Fitting a nanobody to an archaeal DUF296 protein

A surface rich in lysine, arginine and glutamate poses a double problem. The charged tips of these side chains need water or a polar partner, while their carbon stems can pack against nonpolar groups. The site considered here, on a DUF296 domain-containing protein from Archaea, mixes such residues with hydrophobic ones across a helix, several strands and their loops.

The target sequence is: MRVEKCKSKFNVFFIRLDPGEEVITTLEKIAVENDIRFGFIFGIGAVKNVEIGYYTGKRYVRNRLYEFFEVTSLIGNISMLKDKPFVHCHITLGKESGEIIGGHLFKAEISYTMEIMIIATEQPILERKYDEKTKLNILS

The starting nanobody sequence is: QVQLVESGGGLVQAGGSLRLSCAASGSDISTYVIGWYRQAPGKQRELVAAIYRAGILKYADSVKGRFTLSRDNAKNTVYLQMNSLKPEDTAVYYCNVEDYPAYWGQGTQVTVSS

This is the structural model for those sequences.
Amino acid sequence: MRVEKCKSKFNVFFIRLDPGEEVITTLEKIAVENDIRFGFIFGIGAVKNVEIGYYTGKRYVRNRLYEFFEVTSLIGNISMLKDKPFVHCHITLGKESGEIIGGHLFKAEISYTMEIMIIATEQPILERKYDEKTKLNILS
Amino acid sequence: QVQLVESGGGLVQAGGSLRLSCAASGSDISTYVIGWYRQAPGKQRELVAAIYRAGILKYADSVKGRFTLSRDNAKNTVYLQMNSLKPEDTAVYYCNVEDYPAYWGQGTQVTVSS
């Protein structure tokens, strides 16, 4: 287990994404342009053309989904991976039926709108390092 | 599952140019953050350049202005154009996916003679 206390003020970003924008690439652009090295991401909205993943312990099983979805939660963080900001998100998606699916988010296109908040701080800076047991780059 | 293959290394005179390729198969390269790294004998592996999923580029200070990273989504390939090469650029060059388990392949050797 790893525990880090935040010792600095927070900057809060409110973001509205519009149709034609993509969730991950937009968050990545914001992180780089604003030098966000550590942050928490959450949001709600509507998306289509989604790719989500499930980690098996060795690889991701990726699912491409072409439906329209309600985003009932977007949750993630920004951390440093080898001197670069890295956006890591999981998403839950409501189908027209009301069924929920979700996973690791690879991409999602905005269908109608999406509202995202990033809570960012200058300290601590959490870095991801490769872990042999999980075979993932985990927060160190 | 994405697999990356490096190519384009070789022997070149100082001041010359090389173009390295990192070809992806199995997945869309644009959904990954791709980094080029190099390792000289007896030195630690270092980041040279990275292309973010949005196409944003980052370069190490030692290569800014000389190296250009680009991505061709139609060919599922990332390129590192290396100009004005110096002997200190001699290393094995690797490309890698930053998003999840990184597999370091054999790389491609770049040797710059004075």

All structures and outcomes here are computed, so they are plausible predictions that no measurement has checked. Residues are numbered sequentially along each chain, without an antibody numbering scheme.

At the start, the nanobody's CDR2 loop lies against the target helix carrying E28 and K29. CDR1 hydrogen-bonds to target R62, and CDR3 reaches target Y60, K82, K84, F86, K135 and L136. Each round makes a change to the current lead, which is initially the starting design.

In round 1, A50→Q in CDR2 ranks worse. The alanine rests against target K84, and with glutamine the model finds no reliable placement for the nanobody. A longer, polar side chain may be hard to fit there, and alanine stays.

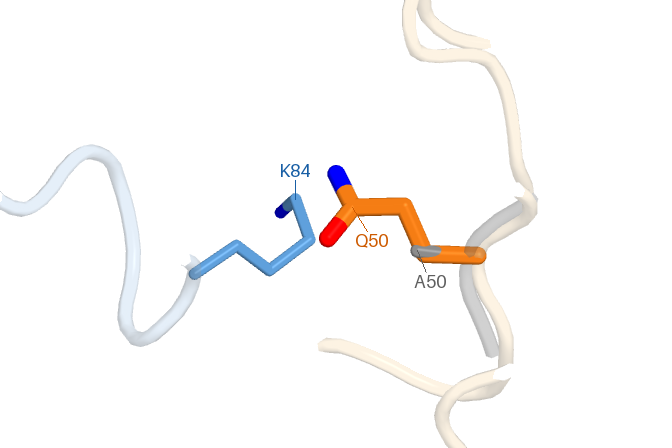
A50→Q beside target K84, with the variant laid onto the earlier design's pose, the old side chain gray, the new one orange and the target blue. The close-ups each come from a single predicted structure, whose polar contacts are dashed; a bond that most other predictions lack is treated as absent in the text.

Round 2 tries A54→E, also in CDR2, which is predicted to be strongly deleterious. The alanine sits against target T25 and K29, and its backbone hydrogen-bonds to target E28. The variant's pose is uncertain, but glutamate would bring both bulk and a like charge close to E28. The change is dropped.

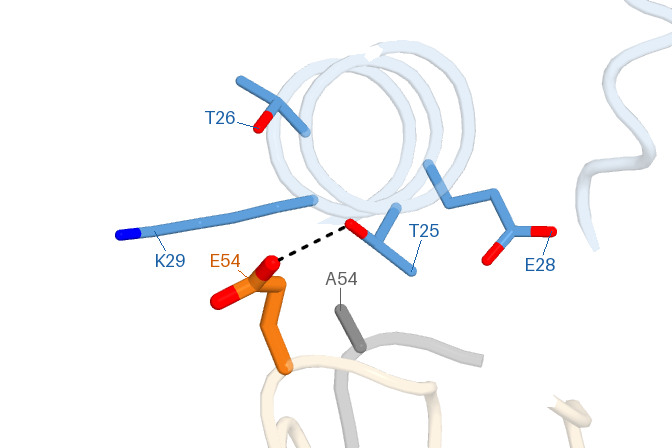
A54→E with target T25, T26, E28 and K29.

Round 3 moves to CDR1 with D28→T, which is expected to hurt badly. The aspartate only grazes target K107, yet the threonine variant has no dependable docking arrangement. So faint a contact does not explain the loss. The current lead keeps its aspartate.

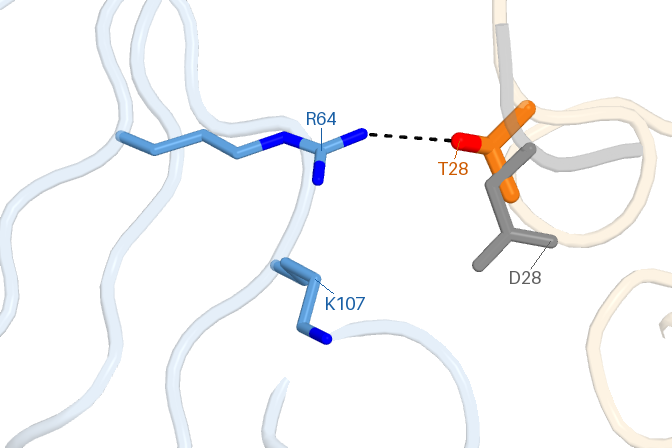
D28→T with target R64 and K107.

In round 4, A54→S is predicted to be neutral. Serine preserves the packing against target T25 and K29 and the backbone bond to E28, and adds a hydrogen bond of its own to E28. Binder T31 and Y32 also gain packing against target K107 and R62, respectively. Serine seems small enough to fit, though its new bond may only repay the cost of taking a hydroxyl out of water. Alanine remains.

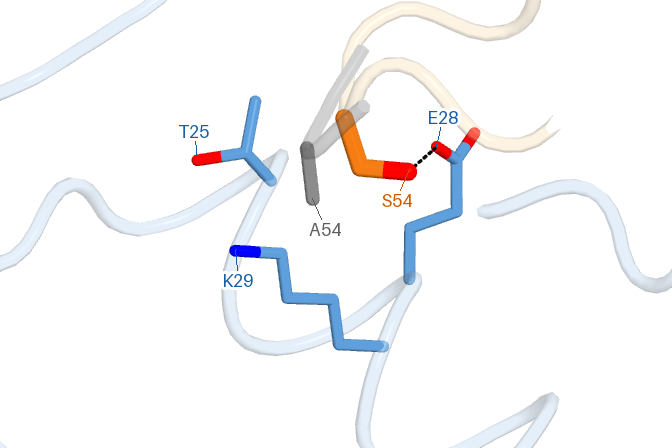
A54→S with target T25, E28 and K29.

Round 5 brings A54→H, which ranks worse and is set aside. The model can no longer position the nanobody with assurance. An imidazole ring probably needs more room than the methyl group occupies beside target T25 and K29.

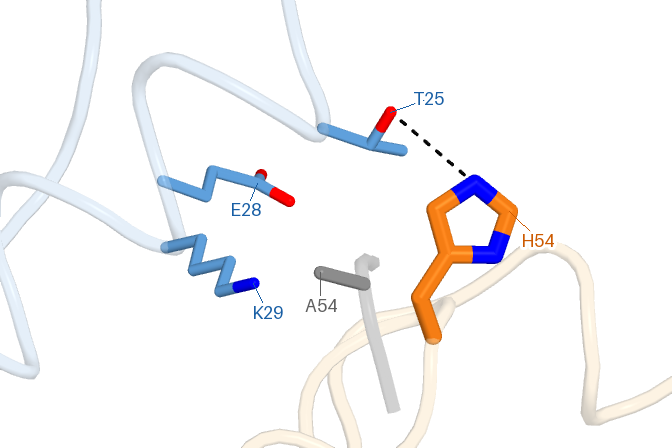
A54→H with target T25, E28 and K29.

In round 6, R53→D in CDR2 ranks far worse. The arginine lies against target I24 and E28, forms a salt bridge and a backbone hydrogen bond with E28, and bonds to the backbone of target V87. Aspartate yields no trustworthy pose, plausibly because it is too short for those contacts and would repel E28. Arginine is retained.

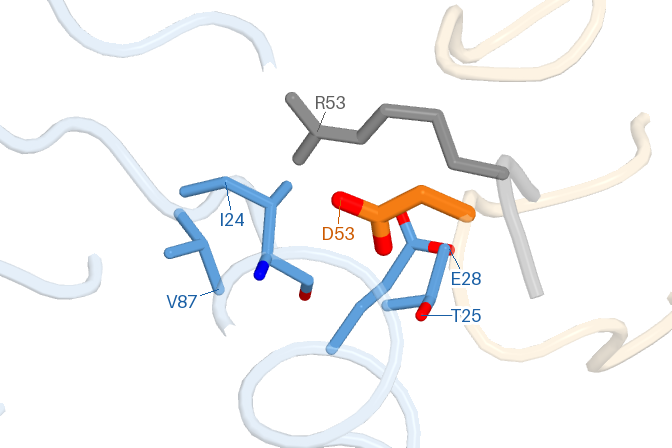
R53→D, laid onto the earlier design's pose, with target I24, T25, E28 and V87.

Round 7 tests A54→V, which is expected to hurt severely and is discarded. Alanine's fit against the target helix gives way to an unresolved pose. Valine is uncharged but branches next to the backbone, so limited space is the simplest reading of this position: alanine and serine fit, while valine, histidine and glutamate do not.

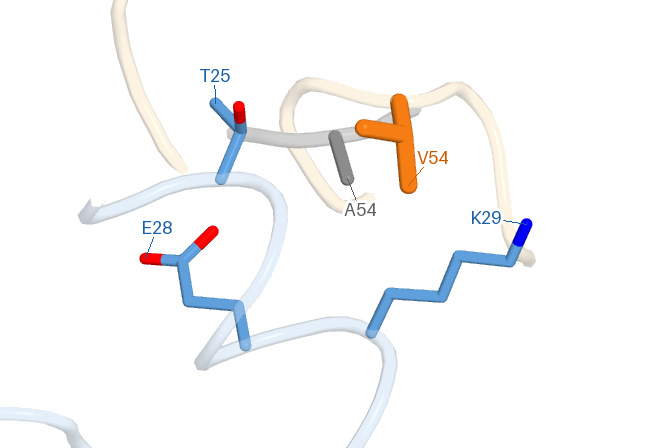
A54→V with target T25, E28 and K29.

In round 8, D28→W ranks about level with the current lead. Where aspartate brushes target K107, tryptophan spreads over target N49, V50, E51, R64, Y66 and K107. The nanobody shifts, so that its S27 hydrogen-bonds to target E51 and its T31 meets F106 and K107. Meanwhile, binder Q1, Y37 and A50 lose their packing against target R59, K82 and K84, respectively. The gains and losses appear to cancel, and the change is not kept.

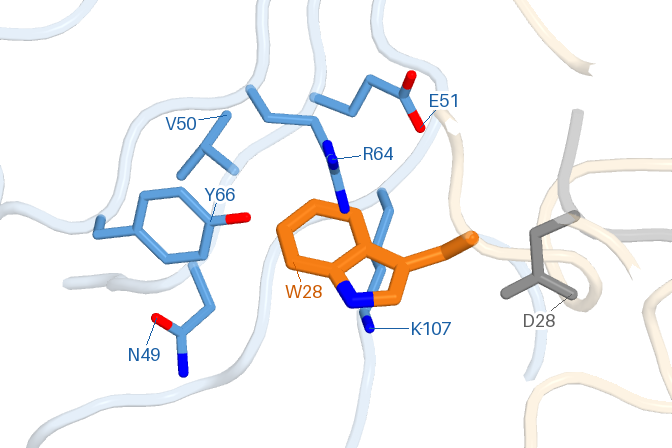
D28→W with target N49, V50, E51, R64, Y66 and K107.

Round 9 makes R53→S, predicted to be highly deleterious. No clear pose emerges, and serine lacks the charge and reach with which arginine links target E28 and V87. Because serine is neutral, removing those interactions seems damaging even without repulsion. The current lead stands.

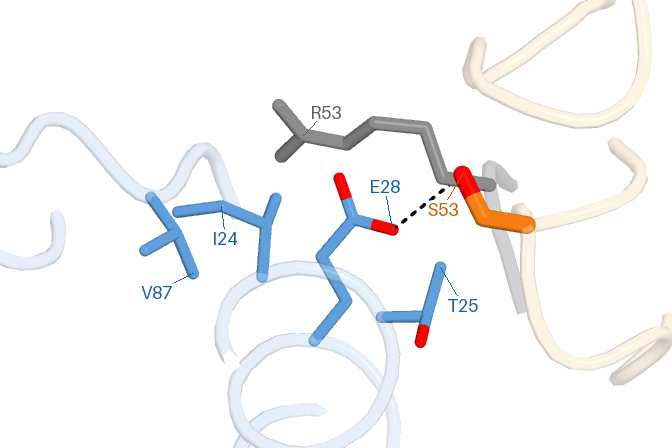
R53→S with target I24, T25, E28 and V87.

In round 10, R53→Y ranks far worse and is rejected. Tyrosine offers bulk and a hydrogen-bonding group but cannot form the salt bridge to target E28, and the nanobody's placement is again in doubt. Together, the replacements suggest that this position depends on arginine's combination of positive charge, length and hydrogen-bond donors.

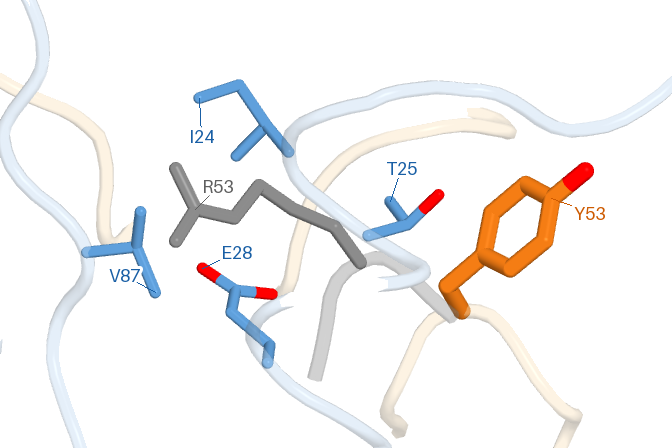
R53→Y with target I24, T25, E28 and V87.

Round 11 tries Y52→K in CDR2, which is expected to hurt greatly. The tyrosine contacts target E28, V32, K84 and P85, whereas the lysine variant has no convincing fit. Lysine gives up a broad ring surface and may set its charge against that of target K84. Tyrosine stays.

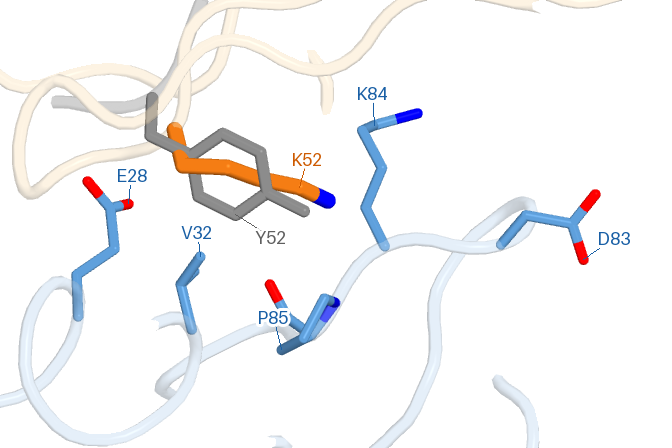
Y52→K, laid onto the earlier design's pose, with target E28, V32, D83, K84 and P85.

In round 12, I56→F in CDR2 is predicted to be neutral. Both side chains lean on target K29 and V32. Elsewhere, target K107 gains a salt bridge with binder D28 and packing from T31, while binder R53 loses its packing against target E28. Either hydrophobic residue seems to suit this patch, and isoleucine is retained.

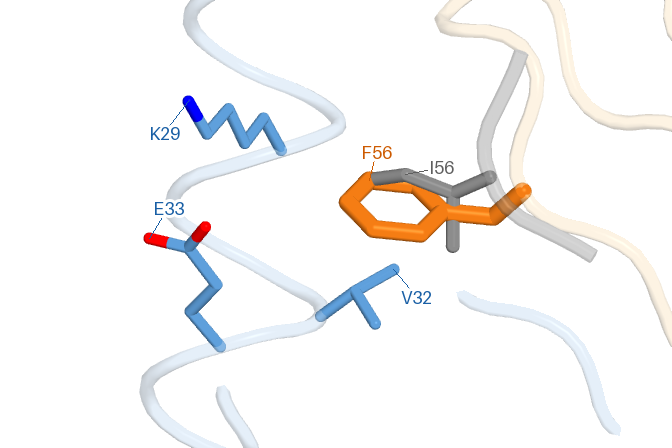
I56→F with target K29, V32 and E33.

Round 13 turns to CDR3 with Y100→F, which ranks better and becomes the current lead. The ring contacts target Y60 with or without its hydroxyl. Binder D28 gains a salt bridge to target K107, T31 packs against that lysine, and Y32 settles against target R62. In exchange, binder A50 leaves target K84, and Y52 leaves target V32 and P85. Shedding a hydroxyl with no bonding partner on the target may make the ring easier to bury, though the contacts alone do not settle the cause.

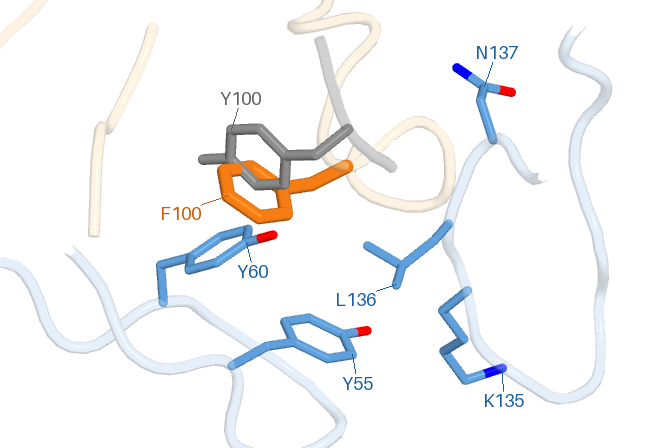
Y100→F with target Y55, Y60, K135, L136 and N137.

In round 14, K58→L in CDR2 is expected to help greatly, and it joins F100 in the current lead. Just before the change, the binder's lysine forms a salt bridge with target D83 but also lies against target K82 and K84. Leucine packs against all of these residues. Binder P101 and A102 gain contact with target K135, while Y32 loses its hydrogen bond to target R62. A likely explanation is that leucine covers the carbon stems of the target lysines without crowding another positive charge beside them, which could outweigh the lost salt bridge.

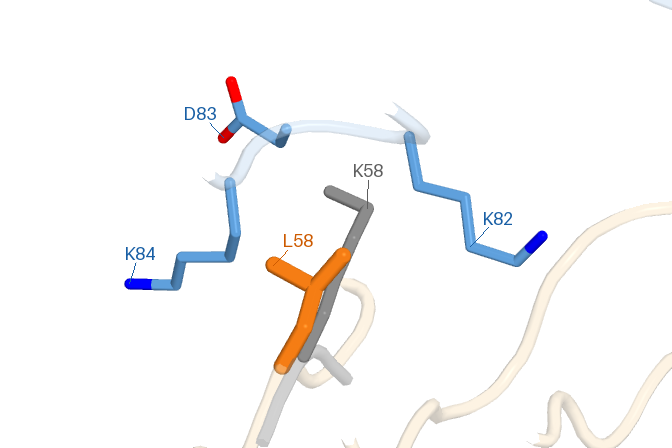
K58→L with target K82, D83 and K84.

Round 15 makes P101→G in CDR3, which is predicted to be deleterious. Proline nestles against target Y130, K135, L136 and N137, while glycine scarcely reaches Y130. Binder E98 trades packing against target L81 and F86 for a salt bridge to K82, binder F100 replaces D99 against target Y60, and binder Y32 regains its bond to target R62. These shifts apparently fail to make up for the proline ring's surface and perhaps its stiffening of the loop. Proline is kept.

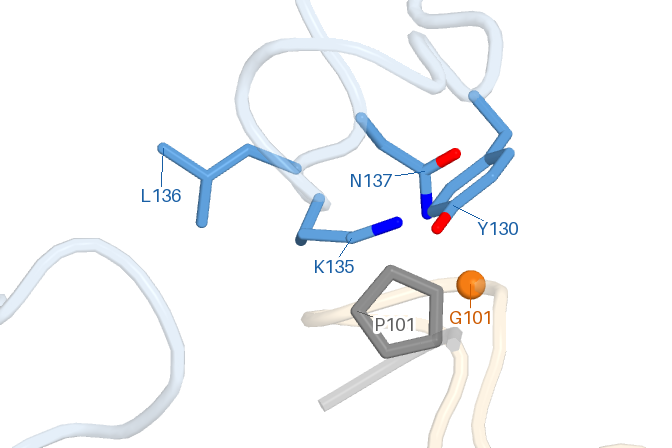
P101→G with target Y130, K135, L136 and N137.

The best design overall is Y100→F + K58→L, which ranks far better than the start and has a confidently predicted interface.

Its sequence is: QVQLVESGGGLVQAGGSLRLSCAASGSDISTYVIGWYRQAPGKQRELVAAIYRAGILLYADSVKGRFTLSRDNAKNTVYLQMNSLKPEDTAVYYCNVEDFPAYWGQGTQVTVSS

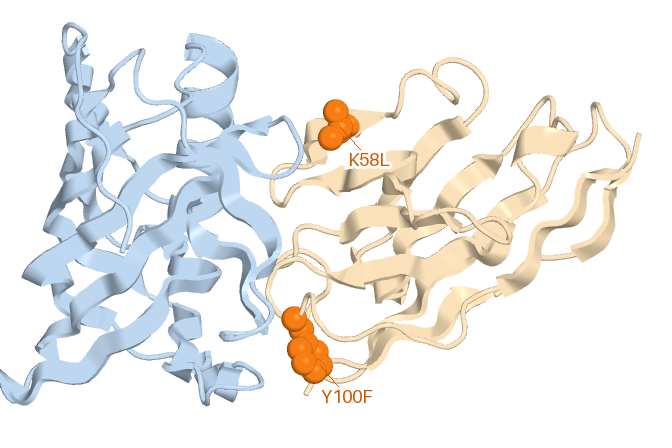
The whole final complex, with the target pale blue, the binder pale orange and the side chains of Y100→F + K58→L as orange spheres.

The predictions favor a binder whose CDR2 fits closely against the target helix. That means arginine at binder position 53 to pair with target E28 and reach the V87 backbone, and a residue as small as alanine or serine at 54. Binder position 56 accepts isoleucine or phenylalanine. Beside target K82 and K84, the models prefer leucine at 58 and tyrosine at 52 over lysine at either, and alanine over glutamine at 50.

In CDR3, they favor phenylalanine over tyrosine at 100, and proline at 101 against the patch around target Y130 and L136. In CDR1, aspartate at 28 ends up paired with target K107. Tryptophan there is neutral in the starting design, while threonine is strongly disfavored. The main things to avoid, on these predictions, are bulk at 54, loss of the arginine at 53, glycine at 101, and positive charge beside target K82 and K84, even when it comes with a salt bridge.